The binder covers a largely helical surface of a TIGR02391 family protein from Streptomyces. Neighboring helical stretches present leucine, alanine and tyrosine side chains, bordered by charged residues and a few loops. The design is a 63-residue minibinder that lays two helices across this surface. All structures and binding outcomes here come from computation, not from experiment.

Target sequence: MIDEAETAKEGAVPRFAPAQMHPVVWTAAAAHWTTHQYRVAVREASEALTVHWKTKLGRHDVDDTPFWQQTLSSGAPEPGKPKLAWPGDPVAKTIRSMRGGLEPLGKALSYLATGLNLTVRNVTTHTRDELSEQEGMERLAAYSYFARLLDKCEVRRADESASVAGPPEATGHLPVR

Starting binder sequence: SDSDEEFDKEFLEQIEAFVDEVEELFPDVDPDDPDFQEFAELMAKKLTKLIFKFTLKLFEKNS

Modelled complex:
């Protein structure tokens, strides 16, 4: 079929080969993407990333939206409700909600999660809304980058039974210094 | 690598600035408000294009 050959030629992804995508995102999207179901591919990637992290953090107790809101929020974690924090963000700075000051970068991750989920909710949940290949690519790439940022986060847990790994940022002594 | 960490930090700072601007416009967001839904779609498109721009830079940096 000439159309298939021409589509494959034009449909080749010049800059977004699957090897460049985060594996959680691409594994979930691939079957739908290769059948031109771009909105479904993006939705599946979003859900897979959420399930992936709910599994890693043991948070199947909570719906997806509150999961991201709780997990990426500033402040100390509660027992059984670990948080992801950007490396170097302060643990004890729970009062930095002042307007006009820079917030810890973990707050930016929380708003990134919200914004990406809006792109899924407002577009991919409406069956009449079709994504172009370019729009789908933009959203998949965004989820791929978000996934990479999440992988760089530190998992912070309430200090209830974590003594095996040593003290959780105890009291200012440095092992090398 | 250190350049990857600096790249990610620059990106997160731009996202935070964008979100701070949005919070000044809509400090008490009601997700069911029709006016917010239209604004949220515009915000999501702009946010996605910002992320896409950084993703392209990342792929070019690693090529």
């Amino acid at each position: 079929m000439i159309d298939e050959a021409e589509t494959a030629k034009e449909g080749a992804v010049p800059r977004f080969a699957p090897a460049q995508m985060h594996p959680v995102v691409w594994t979930a999207a691939a079957a739908h993407w290769t059948t031109h179901q771009y909105r479904v591919a993006v939705r599946e990637a979003s859900e897979a990333l959420t399930v992936h992290w709910k599994t890693k953090l043991g948070r199947h107790d909570v719906d997806d939206t509150p999961f991201w809101q709780q997990t990426l929020s500033s402040g100390a974690p509660e027992p059984g409700k670990p948080k992801l924090a950007w490396p170097g963000d302060p643990v004890a700075k729970t009062i930095r909600s002042m307007r006009g000051g820079l917030e810890p970068l973990g707050k930016a991750l929380s708003y990134l999660a919200t914004g990406l989920n809006l792109t899924v909710r407002n577009v991919t949940t409406h069956t009449r809304d079709e994504l172009s290949e370019q729009e789908g690519m933009e959203r998949l790439a965004a989820y791929s980058y978000f996934a990479r940022l999440l992988d760089k986060c530190e998992v912070r847990r309430a200090d209830e039974s974590a003594s095996v790994a040593g003290p959780p940022e105890a009291t200012g002594h440095l092992p090398v210094r | 690598s250190d350049s990857d960490e600096e790249f990610d930090k620059e990106f997160l700072e731009q996202i935070e600035a964008f979100v701070d601007e949005v919070e000044e416009l809509f400090p008490d967001v009601d997700p069911d408000d029709p006016d917010f839904q239209e604004f949220a779609e515009l915000m999501a498109k702009k946010l996605t294009k910002l992320i896409f721009k950084f993703t392209l830079k990342l792929f070019e940096k690693n090529s």

Each mutant is compared with the parent sequence, meaning the best design so far. Mutations are always in the binder.

D8M, in helix 1, decreases predicted affinity. In the parent sequence, D8 lies against target W86 and L149, hydrogen-bonds to Y145 and forms a salt bridge with K152. Methionine cannot replace the carboxylate in these polar interactions, which may be why the mutant has no reliable placement.

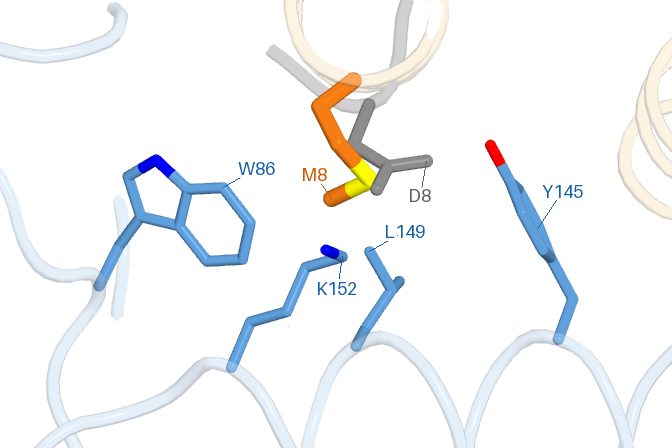
D8M beside target W86, Y145, L149 and K152, with the old side chain gray, the new one orange and target residues blue. These views use one predicted model apiece and draw its polar contacts as dashes; the discussion ignores those that don't recur across predictions.

Predicted affinity decreases with L56A+F59P, in helix 2, and the binding mode becomes uncertain. Binder L56 only grazes target R15 and F16, whereas F59 rests on target F16 and Q20. Proline removes that aromatic ring and may distort the helix, although the two mutations are not separated.

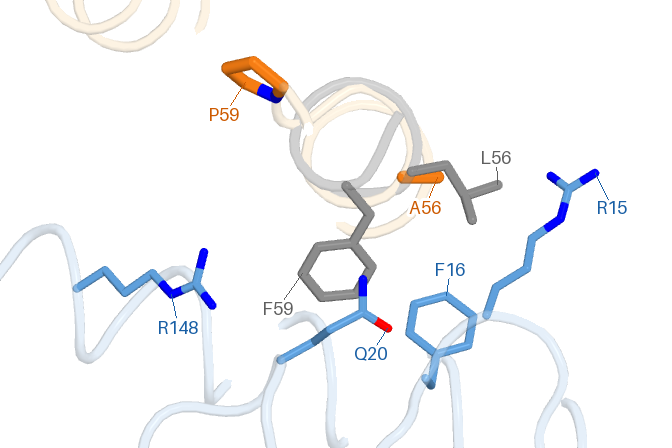
L56A+F59P, laid onto the parent's pose, with target R15, F16, Q20 and R148.

F52W+L56V, also in helix 2, leaves predicted affinity about the same. Tryptophan keeps the contacts of F52 with target M137 and E138 and adds V13 and A141, while valine also reaches V13. The larger ring appears to fit, but the pair offers no net benefit and is not kept.

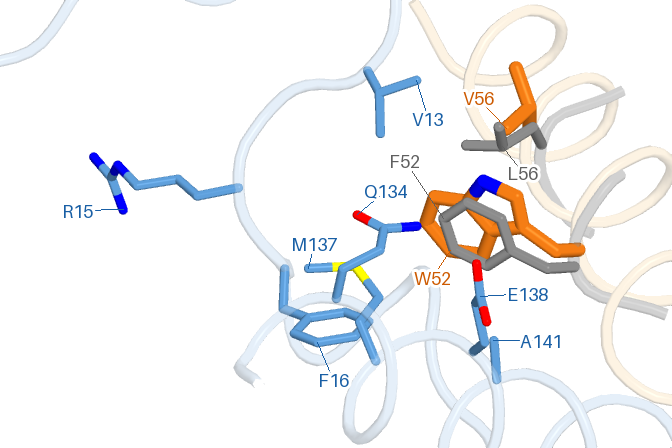
F52W+L56V near target V13, M137, E138 and A141.

With K9M+E16L, in helix 1, predicted affinity is essentially unchanged. Binder position 9 stays peripheral, brushing target L105 as lysine and both W86 and L105 as methionine. Position 16 trades a hydrogen bond to the target's E103 backbone for nonpolar contact with A108. These effects may cancel, and the starting design remains the parent sequence.

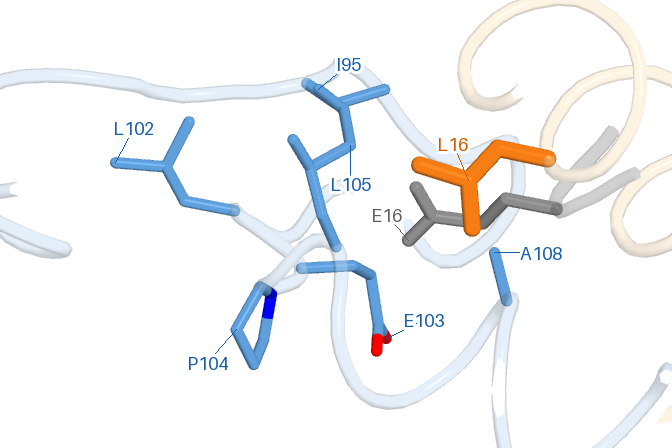
E16L near target E103, L105 and A108.

F11L, in helix 1, increases predicted affinity greatly. Phenylalanine contacts target L112, Y145 and L149, while leucine retains only Y145. Elsewhere, binder I15 gains target Y111 and L112, and binder E16 moves from E103 to A108. Binder F7 loses its packing on target Y145, and binder E23 its salt bridge with K107. The smaller side chain plausibly lets the helix settle more favorably around I15. This mutant becomes the parent sequence.

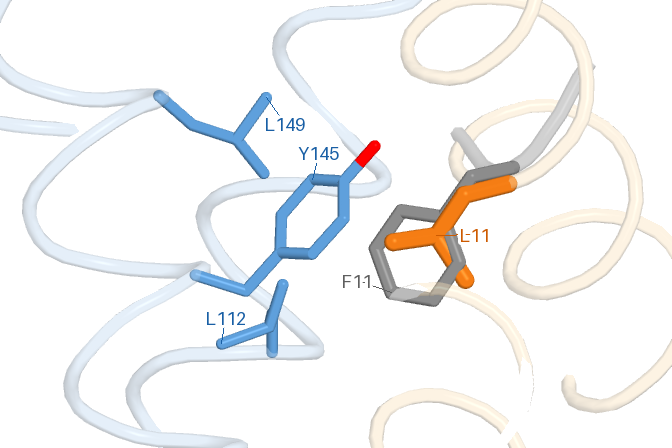
F11L with target L112, Y145 and L149.

Predicted affinity decreases when E23K is introduced in helix 1. The glutamate now has only marginal contact with target Y111. Lysine lies against that ring and hydrogen-bonds to it, but also brings a positive charge close to target K107. Repulsion may outweigh the added contact.

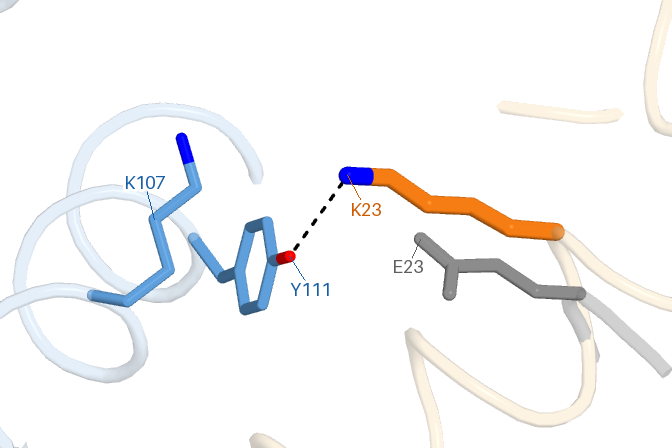
E23K beside target K107 and Y111.

I51W, in helix 2, causes a large decrease in predicted affinity. The isoleucine sits among target L112, A142 and Y145, and the tryptophan mutant cannot be placed with confidence. The indole is probably too bulky for this enclosed space.

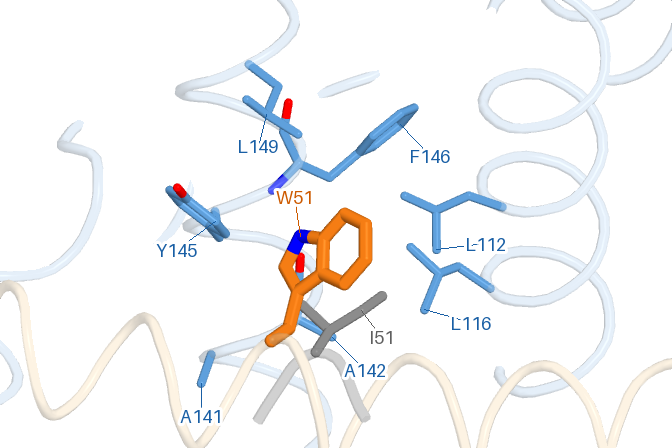
I51W among target residues including L112, L116, A142 and Y145.

For I15D, in helix 1, predicted affinity decreases sharply. Isoleucine covers a hydrophobic patch formed by target A108, Y111 and L112. Aspartate would bury a charge there without a compensating partner, a likely reason that no dependable complex emerges.

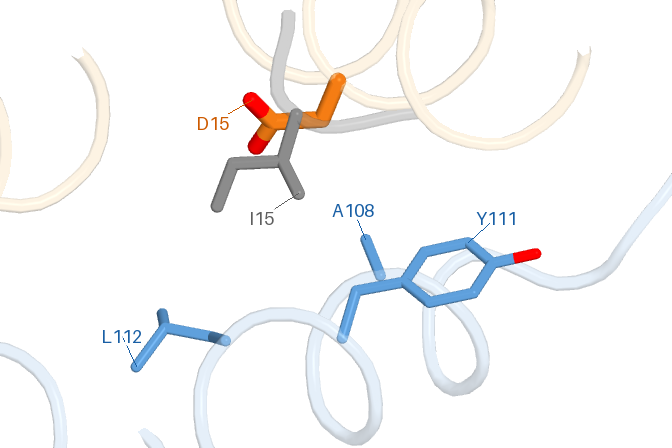
I15D, laid onto the parent's pose, with target A108, Y111 and L112.

The helix 1 pair I15M+E23Q decreases predicted affinity. Methionine keeps target A108 and L112 but loses Y111, to which the new glutamine hydrogen-bonds. Binder L12 and E16 both leave target A108, while L12 gains L149 and binder T48 gains A142. Methionine may fill the patch less well than branched isoleucine, but neither mutation is tested alone.

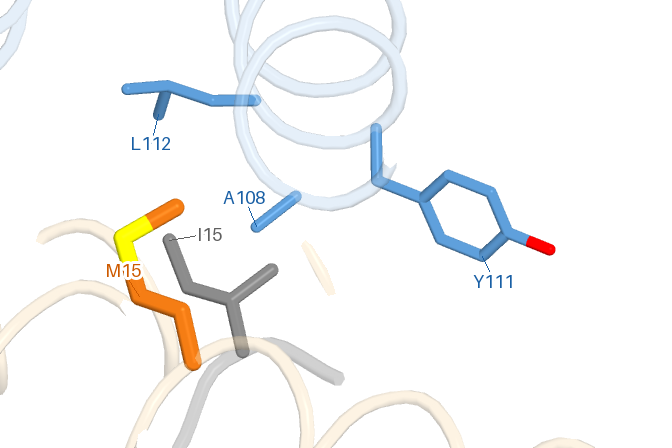
I15M with target A108, Y111 and L112.

L47H, in helix 2, decreases predicted affinity substantially and leaves the binder without a well-defined pose. The leucine makes only light contact with target Y111, L112 and G115. A polar, rigid ring probably suits these nonpolar surroundings poorly, and it may also disturb packing between the binder's own helices.

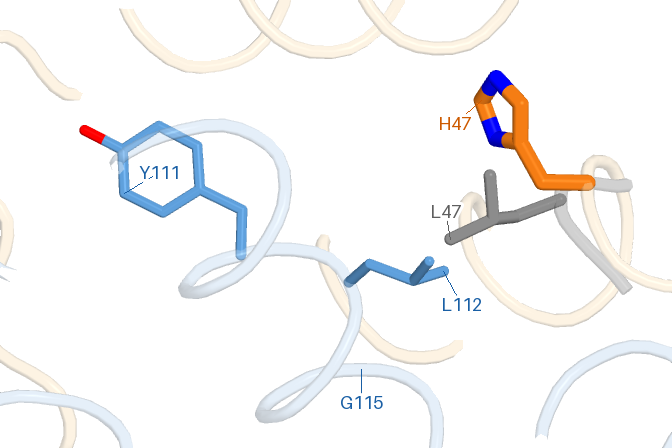
L47H near target Y111, L112 and G115.

Predicted affinity increases with I51V+T55S, in helix 2. Valine keeps target A142 and Y145 but gives up L112, and serine only skims A141 and Y145 where threonine packed against A141. Meanwhile, binder L47 closes onto target L112, and binder T48 reaches L116. Trimming both side chains may let the helix sit closer, though their individual shares are unknown. Both mutations enter the parent sequence.

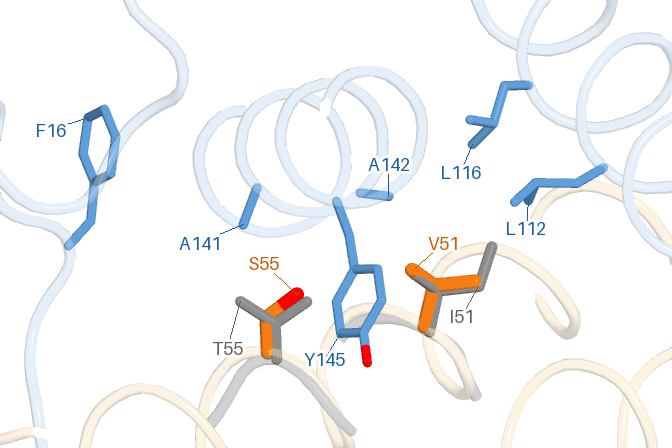
I51V+T55S with target L112, L116, A141, A142 and Y145.

D8Y, in helix 1, produces a steep decrease in predicted affinity, and the placement is again unreliable. The aspartate still touches target W86 and L149, with its hydrogen bond to Y145 and salt bridge to K152 intact. Tyrosine, like methionine, is larger and uncharged, so both results suggest that this site favors a compact acidic group.

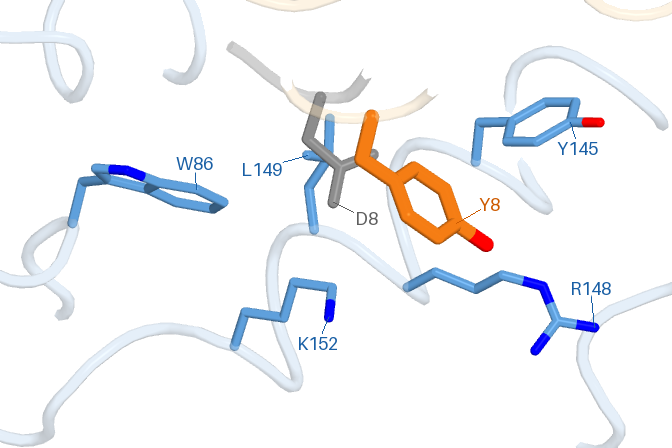
D8Y beside target W86, Y145, L149 and K152.

With L47T, in helix 2, predicted affinity decreases markedly, although threonine contacts target L112 just as leucine does. Binder I15 loses target Y111, binder E16 loses A108, and binder A44 shifts from L118 to T119, while binder K9 gains L105. These shifts do not fully explain the size of the loss. Taken with histidine, the result suggests that position 47 needs a hydrophobic side chain of leucine's shape.

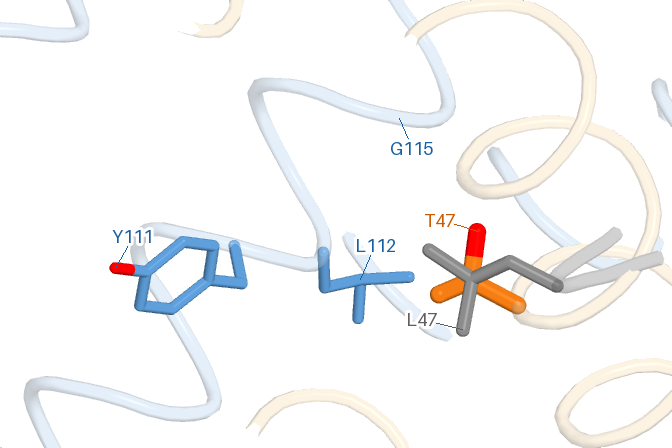
L47T near target Y111, L112 and G115.

A44G, in helix 2, decreases predicted affinity. The alanine methyl group rests on target G115 and L118, whereas glycine scarcely reaches G115 and T119, and binder I15 again loses target Y111. Removing the methyl probably loosens a close fit, and glycine also tends to weaken helices.

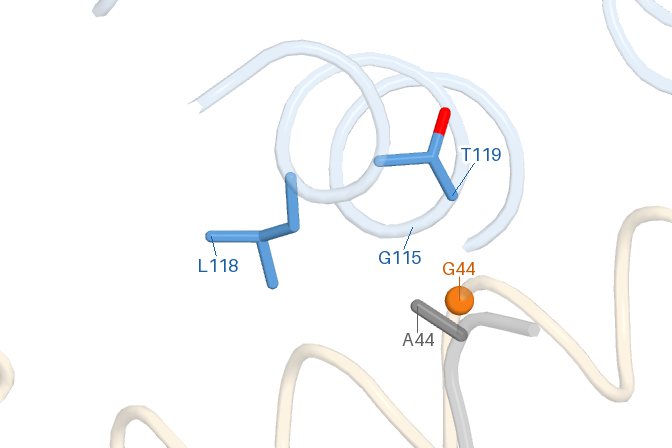
A44G opposite target G115, L118 and T119.

S55A, in helix 2, has no appreciable effect on predicted affinity. Serine and alanine both make only glancing contact with target A141 and Y145, so the hydroxyl appears dispensable. The parent sequence keeps serine.

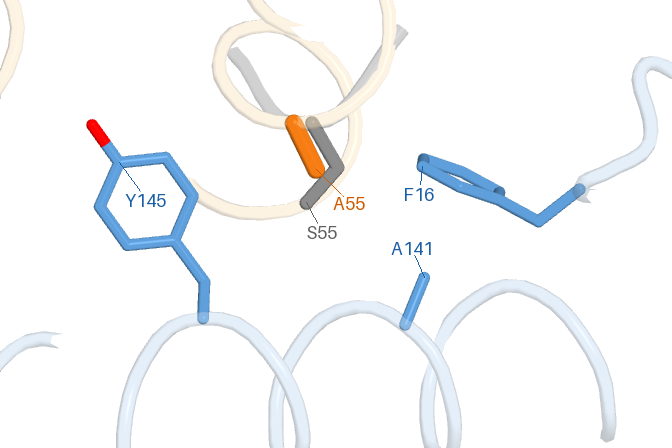
S55A with target F16, A141 and Y145.

For A44Q, in helix 2, predicted affinity decreases. Glutamine retains target L118 but loses G115. Binder V51 gains target L112, but binder I15, E16 and T48 lose target Y111, A108 and L116, respectively. The longer side chain may push the binder out of position. Since glycine also does worse, alanine seems well matched to the gap.

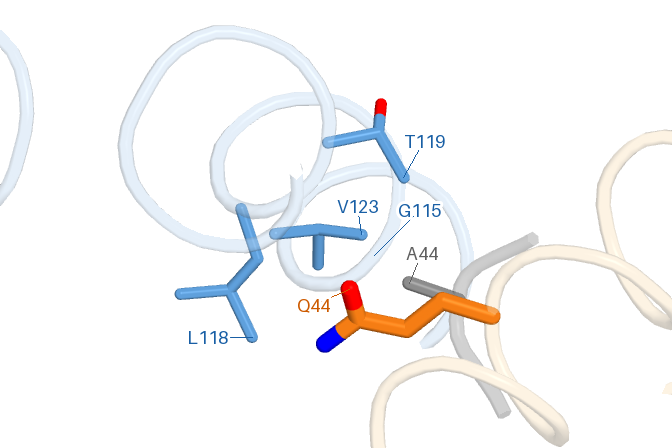
A44Q opposite target G115, L118, T119 and V123.

F7M, in helix 1, increases predicted affinity. Both side chains lie at the fringe of target Y145, so their direct contacts do not explain the gain. Binder F54, however, now packs against Y145, perhaps because flexible methionine leaves it more room. The mutation is carried forward.

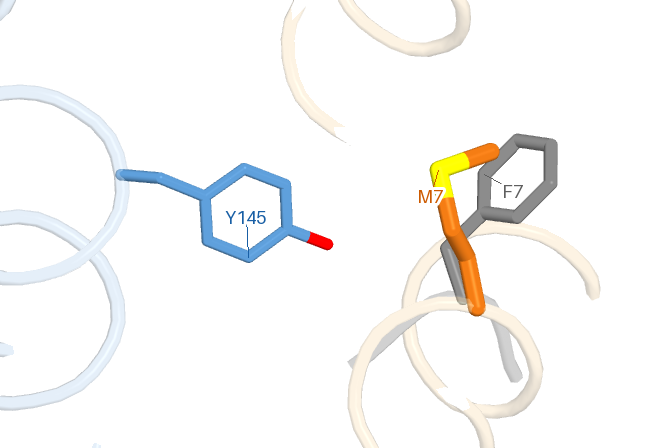
F7M beside target Y145.

The best design overall carries F7M+F11L+I51V+T55S. Its predicted affinity is far higher than that of the starting design, and its interface is modelled with confidence.

Final binder sequence: SDSDEEMDKELLEQIEAFVDEVEELFPDVDPDDPDFQEFAELMAKKLTKLVFKFSLKLFEKNS

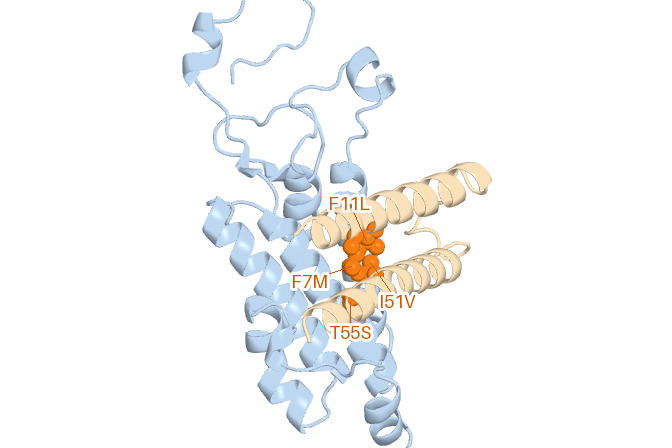
The final complex, with the target pale blue, the binder pale orange and the side chains that differ from the start as orange spheres.

Against this target, the predictions favor a hydrophobic center of modestly sized side chains, with an acidic anchor beside it. That anchor is binder D8, paired with target Y145 and K152. Binder I15 and L47 supply aliphatic packing around target L112, and A44 supplies a methyl group opposite G115. Around target Y145, the preferred binder has leucine at 11 and methionine at 7 in place of phenylalanine, and valine at 51 combined with a small residue at 55. Serine and alanine serve about equally there, although serine hydrogen-bonds to the target's A141 backbone in the final model.

Binder L12, V19, T48, F52, F54, L58 and F59 extend the packing, while binder E41 hydrogen-bonds to target N122 and binder K49 forms a salt bridge with E138. None of these is tested in isolation. The predictions disfavor a bulky ring at binder position 51, larger uncharged residues at 8, a charge at 15, polar residues at 47, glycine or glutamine at 44, and lysine at 23 near target K107. They also caution against L56A+F59P and I15M+E23Q as pairs. Overall, they favor side chains that let both helices fit well, even when the mutated residue itself touches less of the target.